The surface this nanobody covers has two neighbouring parts: a strand near the target's N-terminus, with the loop leading into it, and a stretch where a helix gives way to a short strand and a nonpolar loop. The target is a DUF2442 domain-containing protein from Pseudomonadota. All structures and changes in binding described here are computed, not measured.

Target: MNHTITECRAEGNYTLWLRFDDGLEGRVYLGDLVSTMSYSAISDEATFSRVAIDPVSNAVTWGGGINLDPELLYRDLATKSQAALH

Starting nanobody: EVQVVESGGGLVQPGGSLRLSCAASGFSFSFSDVSIAWYRQAPGNQHERVAIILNDGSTIYRDSVKGRFTISRDNAKNTGYLQMNSLKSEDTAVYYCATFGRDDEDAGIYKLYWGQGTQVTVSS

The predicted pose of the binder on its target:
Amino acid sequence: MNHTITECRAEGNYTLWLRFDDGLEGRVYLGDLVSTMSYSAISDEATFSRVAIDPVSNAVTWGGGINLDPELLYRDLATKSQAALH
Amino acid sequence: EVQVVESGGGLVQPGGSLRLSCAASGFSFSFSDVSIAWYRQAPGNQHERVAIILNDGSTIYRDSVKGRFTISRDNAKNTGYLQMNSLKSEDTAVYYCATFGRDDEDAGIYKLYWGQGTQVTVSS
Repeated sequence: MNHTITECRAEGNYTLWLRFDDGLEGRVYLGDLVSTMSYSAISDEATFSRVAIDPVSNAVTWGGGINLDPELLYRDLATKSQAALH
Repeated sequence: EVQVVESGGGLVQPGGSLRLSCAASGFSFSFSDVSIAWYRQAPGNQHERVAIILNDGSTIYRDSVKGRFTISRDNAKNTGYLQMNSLKSEDTAVYYCATFGRDDEDAGIYKLYWGQGTQVTVSS
């Protein structure tokens, strides 16, 4: 099942807030990811804050091939929501 | 406040045609700088993108509608269009026009803007 990201916002401490078309919303921490070589370009706060949504792929993107898969982000948020409801 | 209003839906027989319109207003960004997409949702299903026209005029279609649907835009009128030909029962859905952009007051927020949708029903 594909899910559409409808809103994203960069927050401090390498955190993204996301909302999906089914109403699921929440925060994903990216601090470990931005420490890797492949994603180090977005470790700069000004660069991280310019997050966008690619209208073709619906990926979270910072340009330059730096993207996050919306389905992986959805699964992360959905898992956290289930755990919180315990 | 950005507003998107879809219109042009209705009841049509299989093989028929409809033309959907998407009127956008209330934005601070130039309409010519954004992409316009059409999504649809049938009951019990996820939203699926049907077509997108990029700001450079290039277009991408879902395979199931290629050759039947044509997306276009009129930037002077802040309007997008979806011409739907050779309609099939599986095209029955609510159709949403969407555009993507940054929030006027907080450039850190990136949003999809769509309206209430317009119902398309293809029934014999």

Numbering runs sequentially along each chain, without an antibody scheme. The nanobody's third binding loop, CDR3, lies along target residues Thr6 to Arg9 and reaches across to Arg50 through Pro55. CDR1, CDR2 and the framework gather around the target's Pro55 and Val56, while other framework residues meet its Met1, Thr4 and Asp21. Each design is made from, and compared with, the working design, the best so far.

The first design changes CDR3 lysine 111 to tyrosine. The lysine rests against the target's Glu7. This design ranks far worse, and the model cannot place it reliably on the target. Trading a flexible, positive side chain for a rigid ring beside a glutamate is a plausible cause.

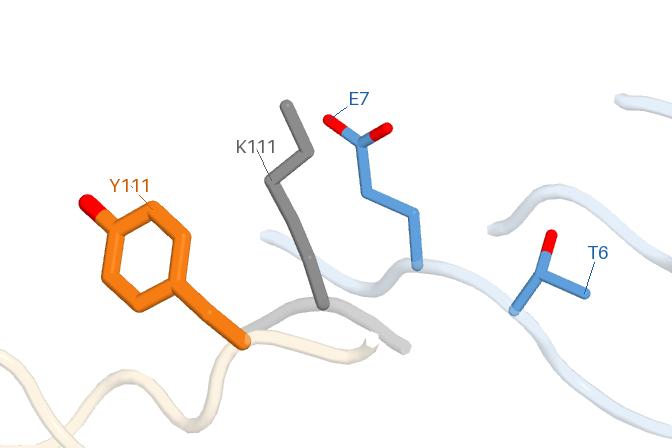
Lysine 111 to tyrosine, laid onto the earlier pose, with the old side chain gray, the new one orange and target Thr6 and Glu7 blue. In every panel, a dashed line is a polar contact in that particular model; some don't hold up in repeat predictions, and the text doesn't count them.

Next door, the edit is tyrosine 110 to isoleucine. The tyrosine pairs its backbone with target Cys8 and lies against Ala52 and Ile53. The result is a poorer predicted binder. Isoleucine keeps those contacts and adds target Val51, but binder Phe100 loses target Pro55 and binder Arg102 loses target Arg50. A branched side chain in place of a flat ring may unsettle the surrounding loop.

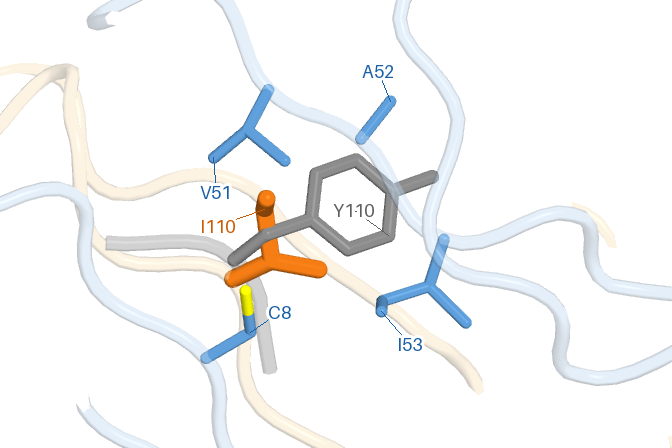
Tyrosine 110 to isoleucine, with target Cys8, Val51, Ala52 and Ile53.

Binder Leu112 meets target Thr6 through both packing and a hydrogen bond between backbones. Changing leucine 112 to asparagine gives a design that ranks far worse, with no dependable predicted arrangement. The two side chains are similar in size, which suggests that leucine's nonpolar surface is what matters.

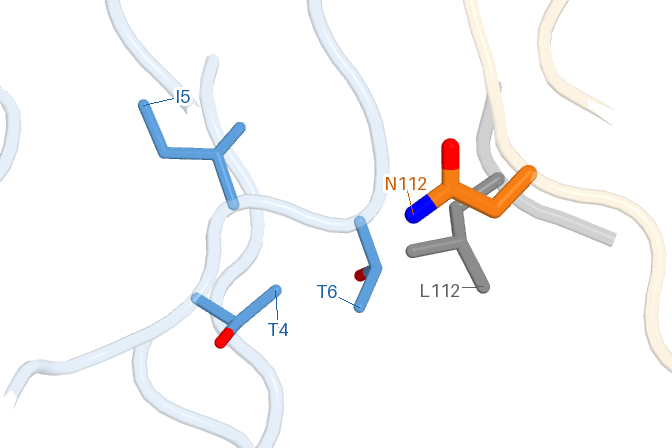
Leucine 112 to asparagine, beside target Thr4, Ile5 and Thr6.

Another design takes tyrosine 110 to arginine, again replacing the ring over target Ala52 and Ile53. It is a much poorer predicted binder, and its position on the target is uncertain. A long, charged side chain is probably hard to accommodate against these nonpolar residues.

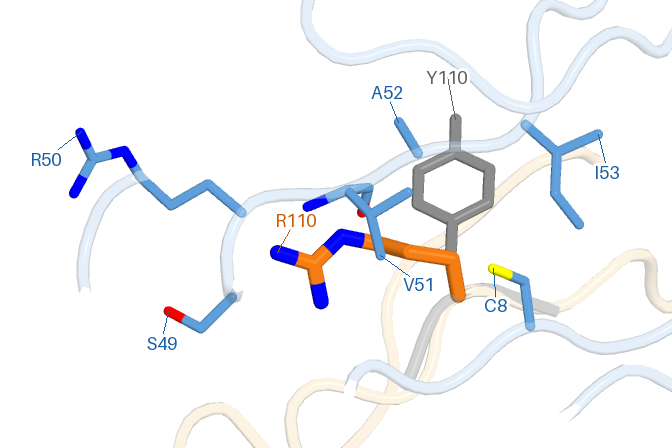
Tyrosine 110 to arginine, with target Cys8 and Ser49 through Ile53.

Two edits now come together: phenylalanine 100 to tryptophan and glycine 108 to serine. The phenylalanine sits on target Ile53 and Pro55, while the glycine only grazes target Cys8 through Ala10, Ser49 and Val51. The pair ranks better, and both edits enter the working design. Tryptophan's larger ring additionally reaches target Ile5 and Thr6. Serine pairs its backbone with target Ala10 and bonds to that backbone through its hydroxyl too. Fuller packing and longer strand pairing could each help, and this design cannot separate them.

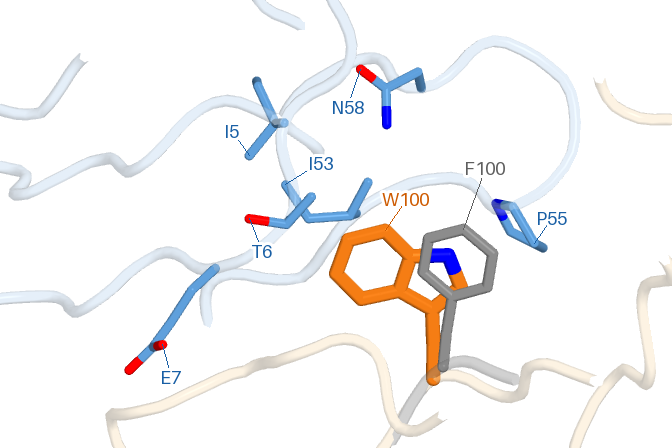
Phenylalanine 100 to tryptophan, among target Ile5, Thr6, Ile53 and Pro55.

Tryptophan 100 to histidine is then combined with lysine 111 to threonine. The tryptophan spans target Ile5, Thr6, Ile53 and Pro55, and the lysine lies on target Glu7. This design ranks worse. Histidine holds only Ile53 and Pro55, and threonine scarcely reaches the target, although binder Tyr39 picks up target Thr4. Both replacements are smaller, so lost packing at either position could be responsible.

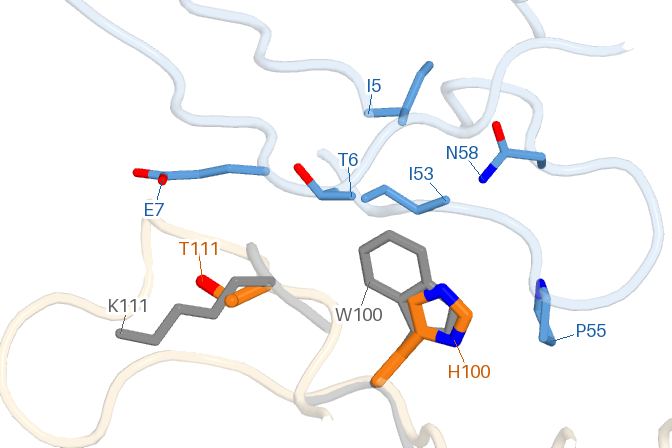
Tryptophan 100 to histidine and lysine 111 to threonine, with target Ile5, Thr6, Glu7, Ile53 and Pro55.

The next design changes aspartate 106 to methionine and serine 108 to threonine. The aspartate just brushes target Arg9, and the serine hydrogen-bonds to target Ala10. A far poorer predicted binder results, with no trustworthy complex to inspect. Removing a negative charge near Arg9 may hurt, as may threonine's extra methyl group beside the strand.

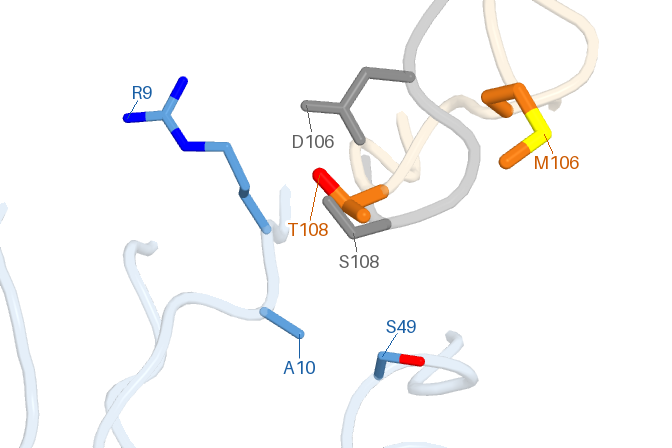
Aspartate 106 to methionine and serine 108 to threonine, near target Arg9, Ala10 and Ser49.

Serine 108 to phenylalanine, made alone, replaces the hydroxyl that bonds to the backbone of target Ala10. The design ranks far worse. Backbone pairing with Ala10 survives and the ring touches target Ser49, but the side-chain hydrogen bond is gone. The position seems to suit a small residue that can bond close to its own backbone.

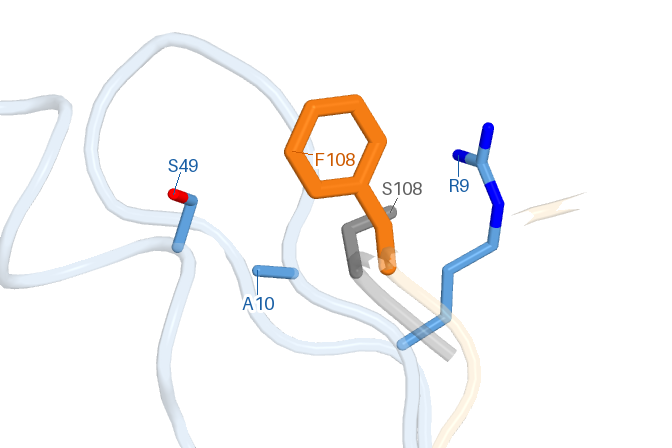
Serine 108 to phenylalanine, with target Arg9, Ala10 and Ser49.

Tryptophan 100 to lysine comes with alanine 107 to threonine. The tryptophan bridges target Ile5 and Thr6 to Ile53 and Pro55, whereas the alanine only skims target Ser49. Together they give a much poorer predicted binder that the model cannot dock with confidence. A charge in the tryptophan's largely nonpolar site is a likely cause, though the threonine may contribute.

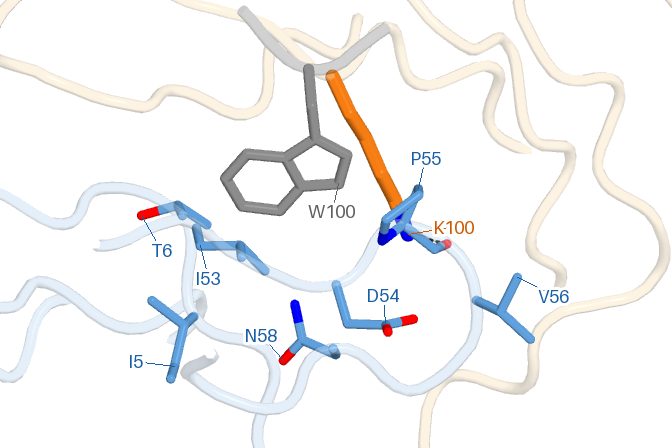
Tryptophan 100 to lysine, among target Ile5, Thr6, Ile53 and Pro55.

Serine 108 to threonine is next paired with leucine 112 to phenylalanine. The old residues pair with the target strand at Ala10 and Thr6, respectively. This combination ranks worse. Both backbone bonds persist and phenylalanine still lies on Thr6, but threonine leans on Ala10 without serine's side-chain hydrogen bond. Either that loss or the bulkier ring might account for the drop.

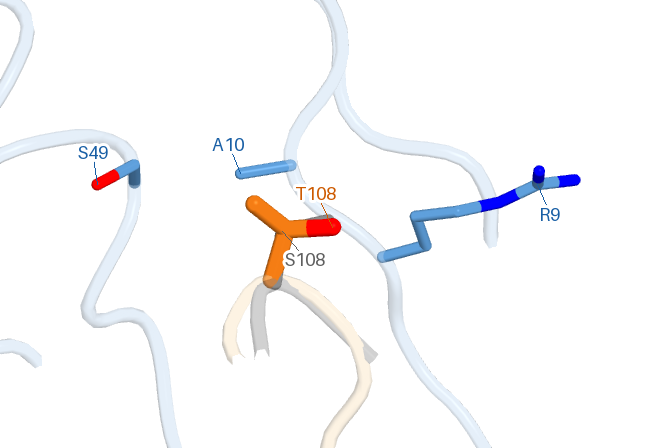
Serine 108 to threonine, beside target Arg9, Ala10 and Ser49.

Another pairing joins arginine 102 to isoleucine with serine 108 to threonine. The serine bonds to target Ala10. The arginine bonds to the backbone of target Arg50 and Val51, and rests against Arg50 despite their shared positive charge. The design ranks far worse, and no convincing placement emerges. Isoleucine has no side-chain donors to replace the arginine's, a reasonable explanation that the second edit leaves unproven.

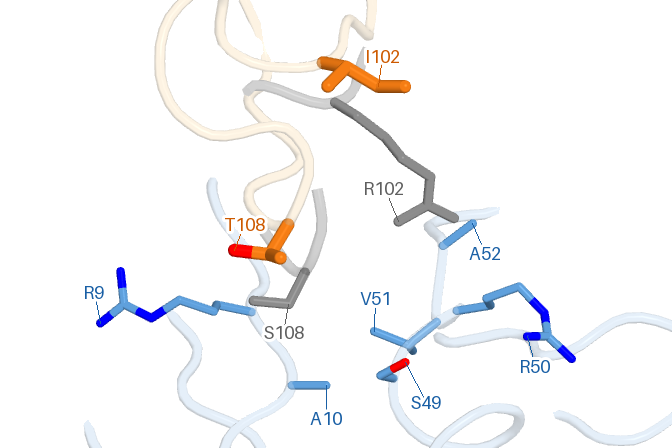
Arginine 102 to isoleucine and serine 108 to threonine, with target Ala10, Arg50 and Val51.

Serine 108 to glutamine puts a longer polar side chain where serine bonds to target Ala10. This is a far poorer predicted binder. Only the backbone pairing with Ala10 remains. Polarity alone appears insufficient, perhaps because glutamine carries its amide too far out to stand in for the hydroxyl.

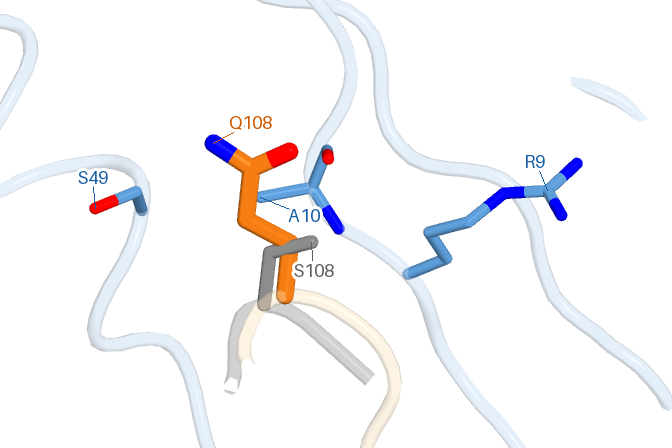
Serine 108 to glutamine, near target Arg9, Ala10 and Ser49.

Binder Ile109 lies across target Glu7 and Arg9. With the edit of isoleucine 109 to threonine, the design ranks better and becomes the working design. Threonine touches the same two residues. Elsewhere, binder Tyr39 and Gln46 gain contact with target Thr4 and Asn2, respectively, and the charges of binder Arg102 and target Arg50 are no longer close. A smaller, polar side chain probably suits these charged neighbours, while its branching still favors a strand.

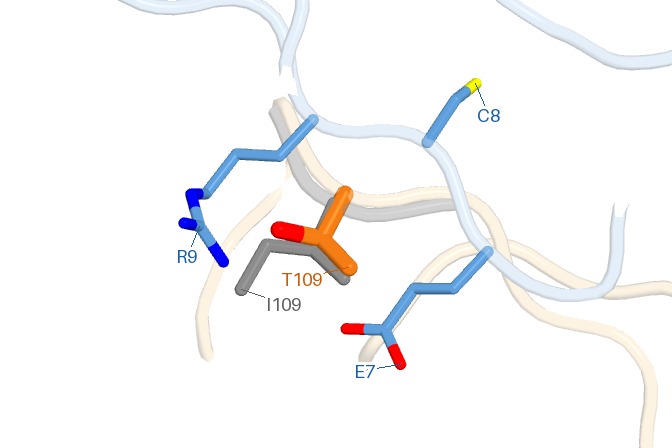
Isoleucine 109 to threonine, against target Glu7, Cys8 and Arg9.

Serine 108 to tryptophan and leucine 112 to threonine alter the residues paired with target Ala10 and Thr6. The resulting design ranks far worse. Tryptophan lies on target Arg9 and gives up the Ala10 bonds, while threonine keeps the backbone bond to Thr6 but not the packing. Binder Thr109 gains a hydrogen bond to Arg9, yet the framework loses contacts with target Asn2 and Thr4 and a bond to Asp21. The strand pairing seems to suffer at both ends.

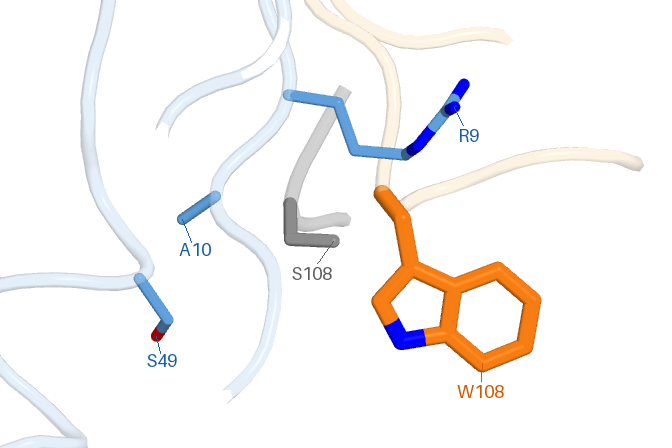
Serine 108 to tryptophan, with target Arg9, Ala10 and Ser49.

Tyrosine 110 to histidine changes the residue that pairs with target Cys8 and covers Ala52 and Ile53. This design is a better predicted binder, and the edit is carried forward. Histidine retains those contacts and adds a hydrogen bond to the backbone of Ile53, although binder Gln46 no longer rests on target Asn2. Unlike isoleucine or arginine, it preserves an aromatic ring, and its ring nitrogen plausibly supplies the advantage over tyrosine.

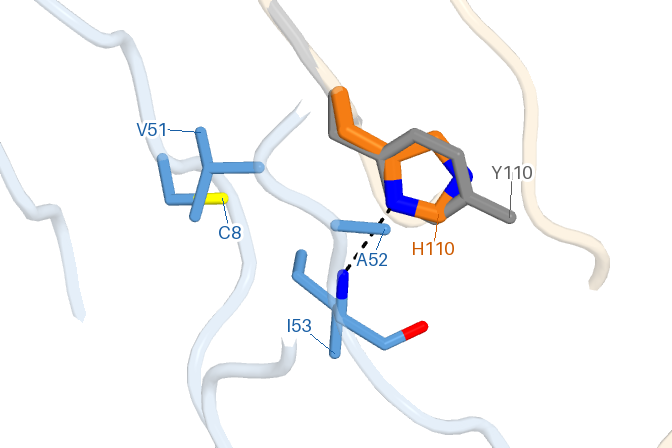
Tyrosine 110 to histidine, with target Cys8, Val51, Ala52 and Ile53.

In CDR1, serine 35 to leucine accompanies the CDR3 edit tryptophan 100 to isoleucine. Both old residues touch target Pro55, and the tryptophan also touches Ile53. The design ranks far worse. Leucine still meets Pro55, but isoleucine reaches only Ile53. Losing a ring against the proline may be costly, and the larger leucine could also crowd the site.

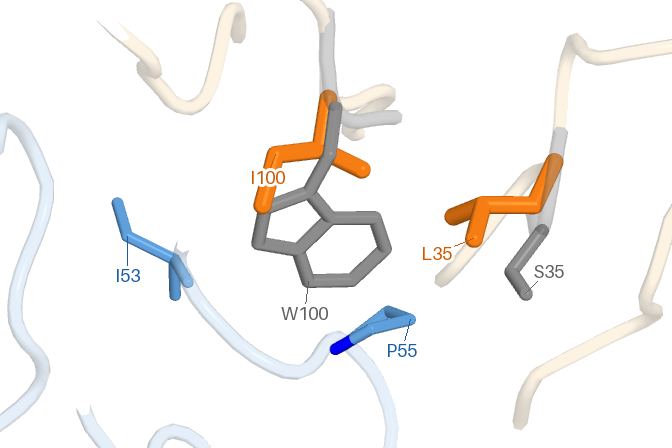
Serine 35 to leucine and tryptophan 100 to isoleucine, beside target Ile53 and Pro55.

Leucine 112 to arginine brings a charge to the residue that pairs with and rests on target Thr6. The outcome is a poorer predicted binder. Arginine keeps both interactions, but binder Tyr39 leaves target Thr4 and binder Gln46 loses its hydrogen bonds to target Asn2 and His3. Arginine's hydrocarbon stem may partly imitate leucine, as asparagine cannot, while its charged tip disturbs the nearby framework.

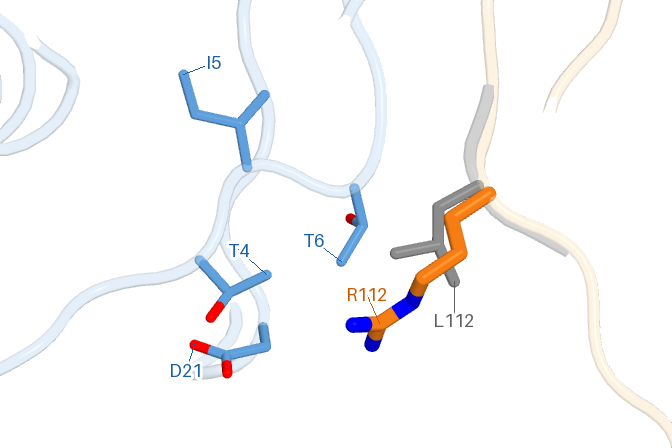
Leucine 112 to arginine, near target Thr4, Ile5, Thr6 and Asp21.

Arginine 102 to leucine replaces the side chain that bonds to the backbone of target Arg50 and Val51. This design ranks far worse. Leucine finds no consistent partner. Binder Trp100 regains target Ile5 and Thr6, but binder Ser108 loses its pairing with target Ala10, Thr109 leaves target Glu7, and His110 shifts its hydrogen bond from target Ile53 to Val51. The arginine appears to anchor the loop as a whole.

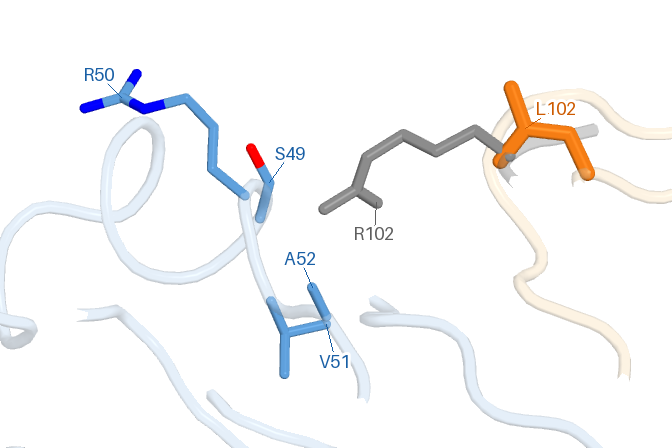
Arginine 102 to leucine, with target Ser49, Arg50, Val51 and Ala52.

The best design overall carries phenylalanine 100 to tryptophan, glycine 108 to serine, isoleucine 109 to threonine and tyrosine 110 to histidine. It ranks far better than the start, and its interface is predicted with confidence.

Final nanobody: EVQVVESGGGLVQPGGSLRLSCAASGFSFSFSDVSIAWYRQAPGNQHERVAIILNDGSTIYRDSVKGRFTISRDNAKNTGYLQMNSLKSEDTAVYYCATWGRDDEDASTHKLYWGQGTQVTVSS

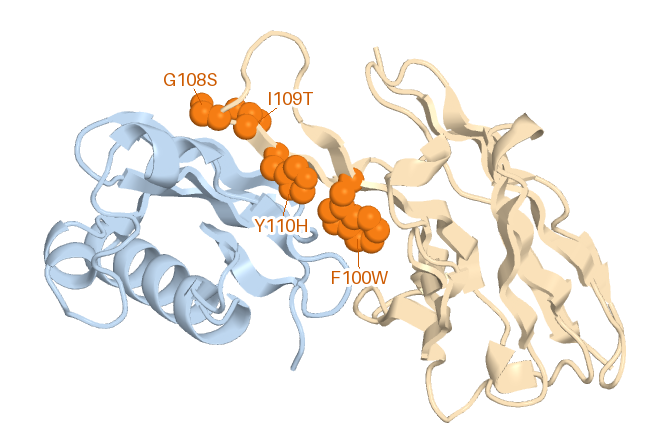
The whole final complex, with the target pale blue, the nanobody pale orange and side chains that differ from the start as orange spheres.

Against this target, the predictions favor a CDR3 whose backbone at positions 108, 110 and 112 pairs with target Ala10, Cys8 and Thr6. Along that stretch of the binder they prefer a small serine at 108, a polar threonine at 109 between charged neighbours, a hydrogen-bonding aromatic ring at 110, lysine at 111 beside target Glu7, and nonpolar leucine at 112. Binder Arg102 secures the backbone of target Arg50 and Val51, apparently outweighing the nearby like charge. A large aromatic at binder position 100 seems to suit target Ile53 and Pro55, although that position is only ever edited alongside another. Around this core, CDR1, CDR2 and the framework cover the target's Pro55, Val56, Asp21 and N-terminus.

The predictions disfavor long or bulky side chains at binder position 108, isoleucine or arginine at 110, tyrosine at 111, polar or charged residues at 112, and nonpolar replacements at 102. Several poorer designs keep their local contacts while losing others farther away, so each side chain has to suit both its own neighbours and the seating of the whole nanobody.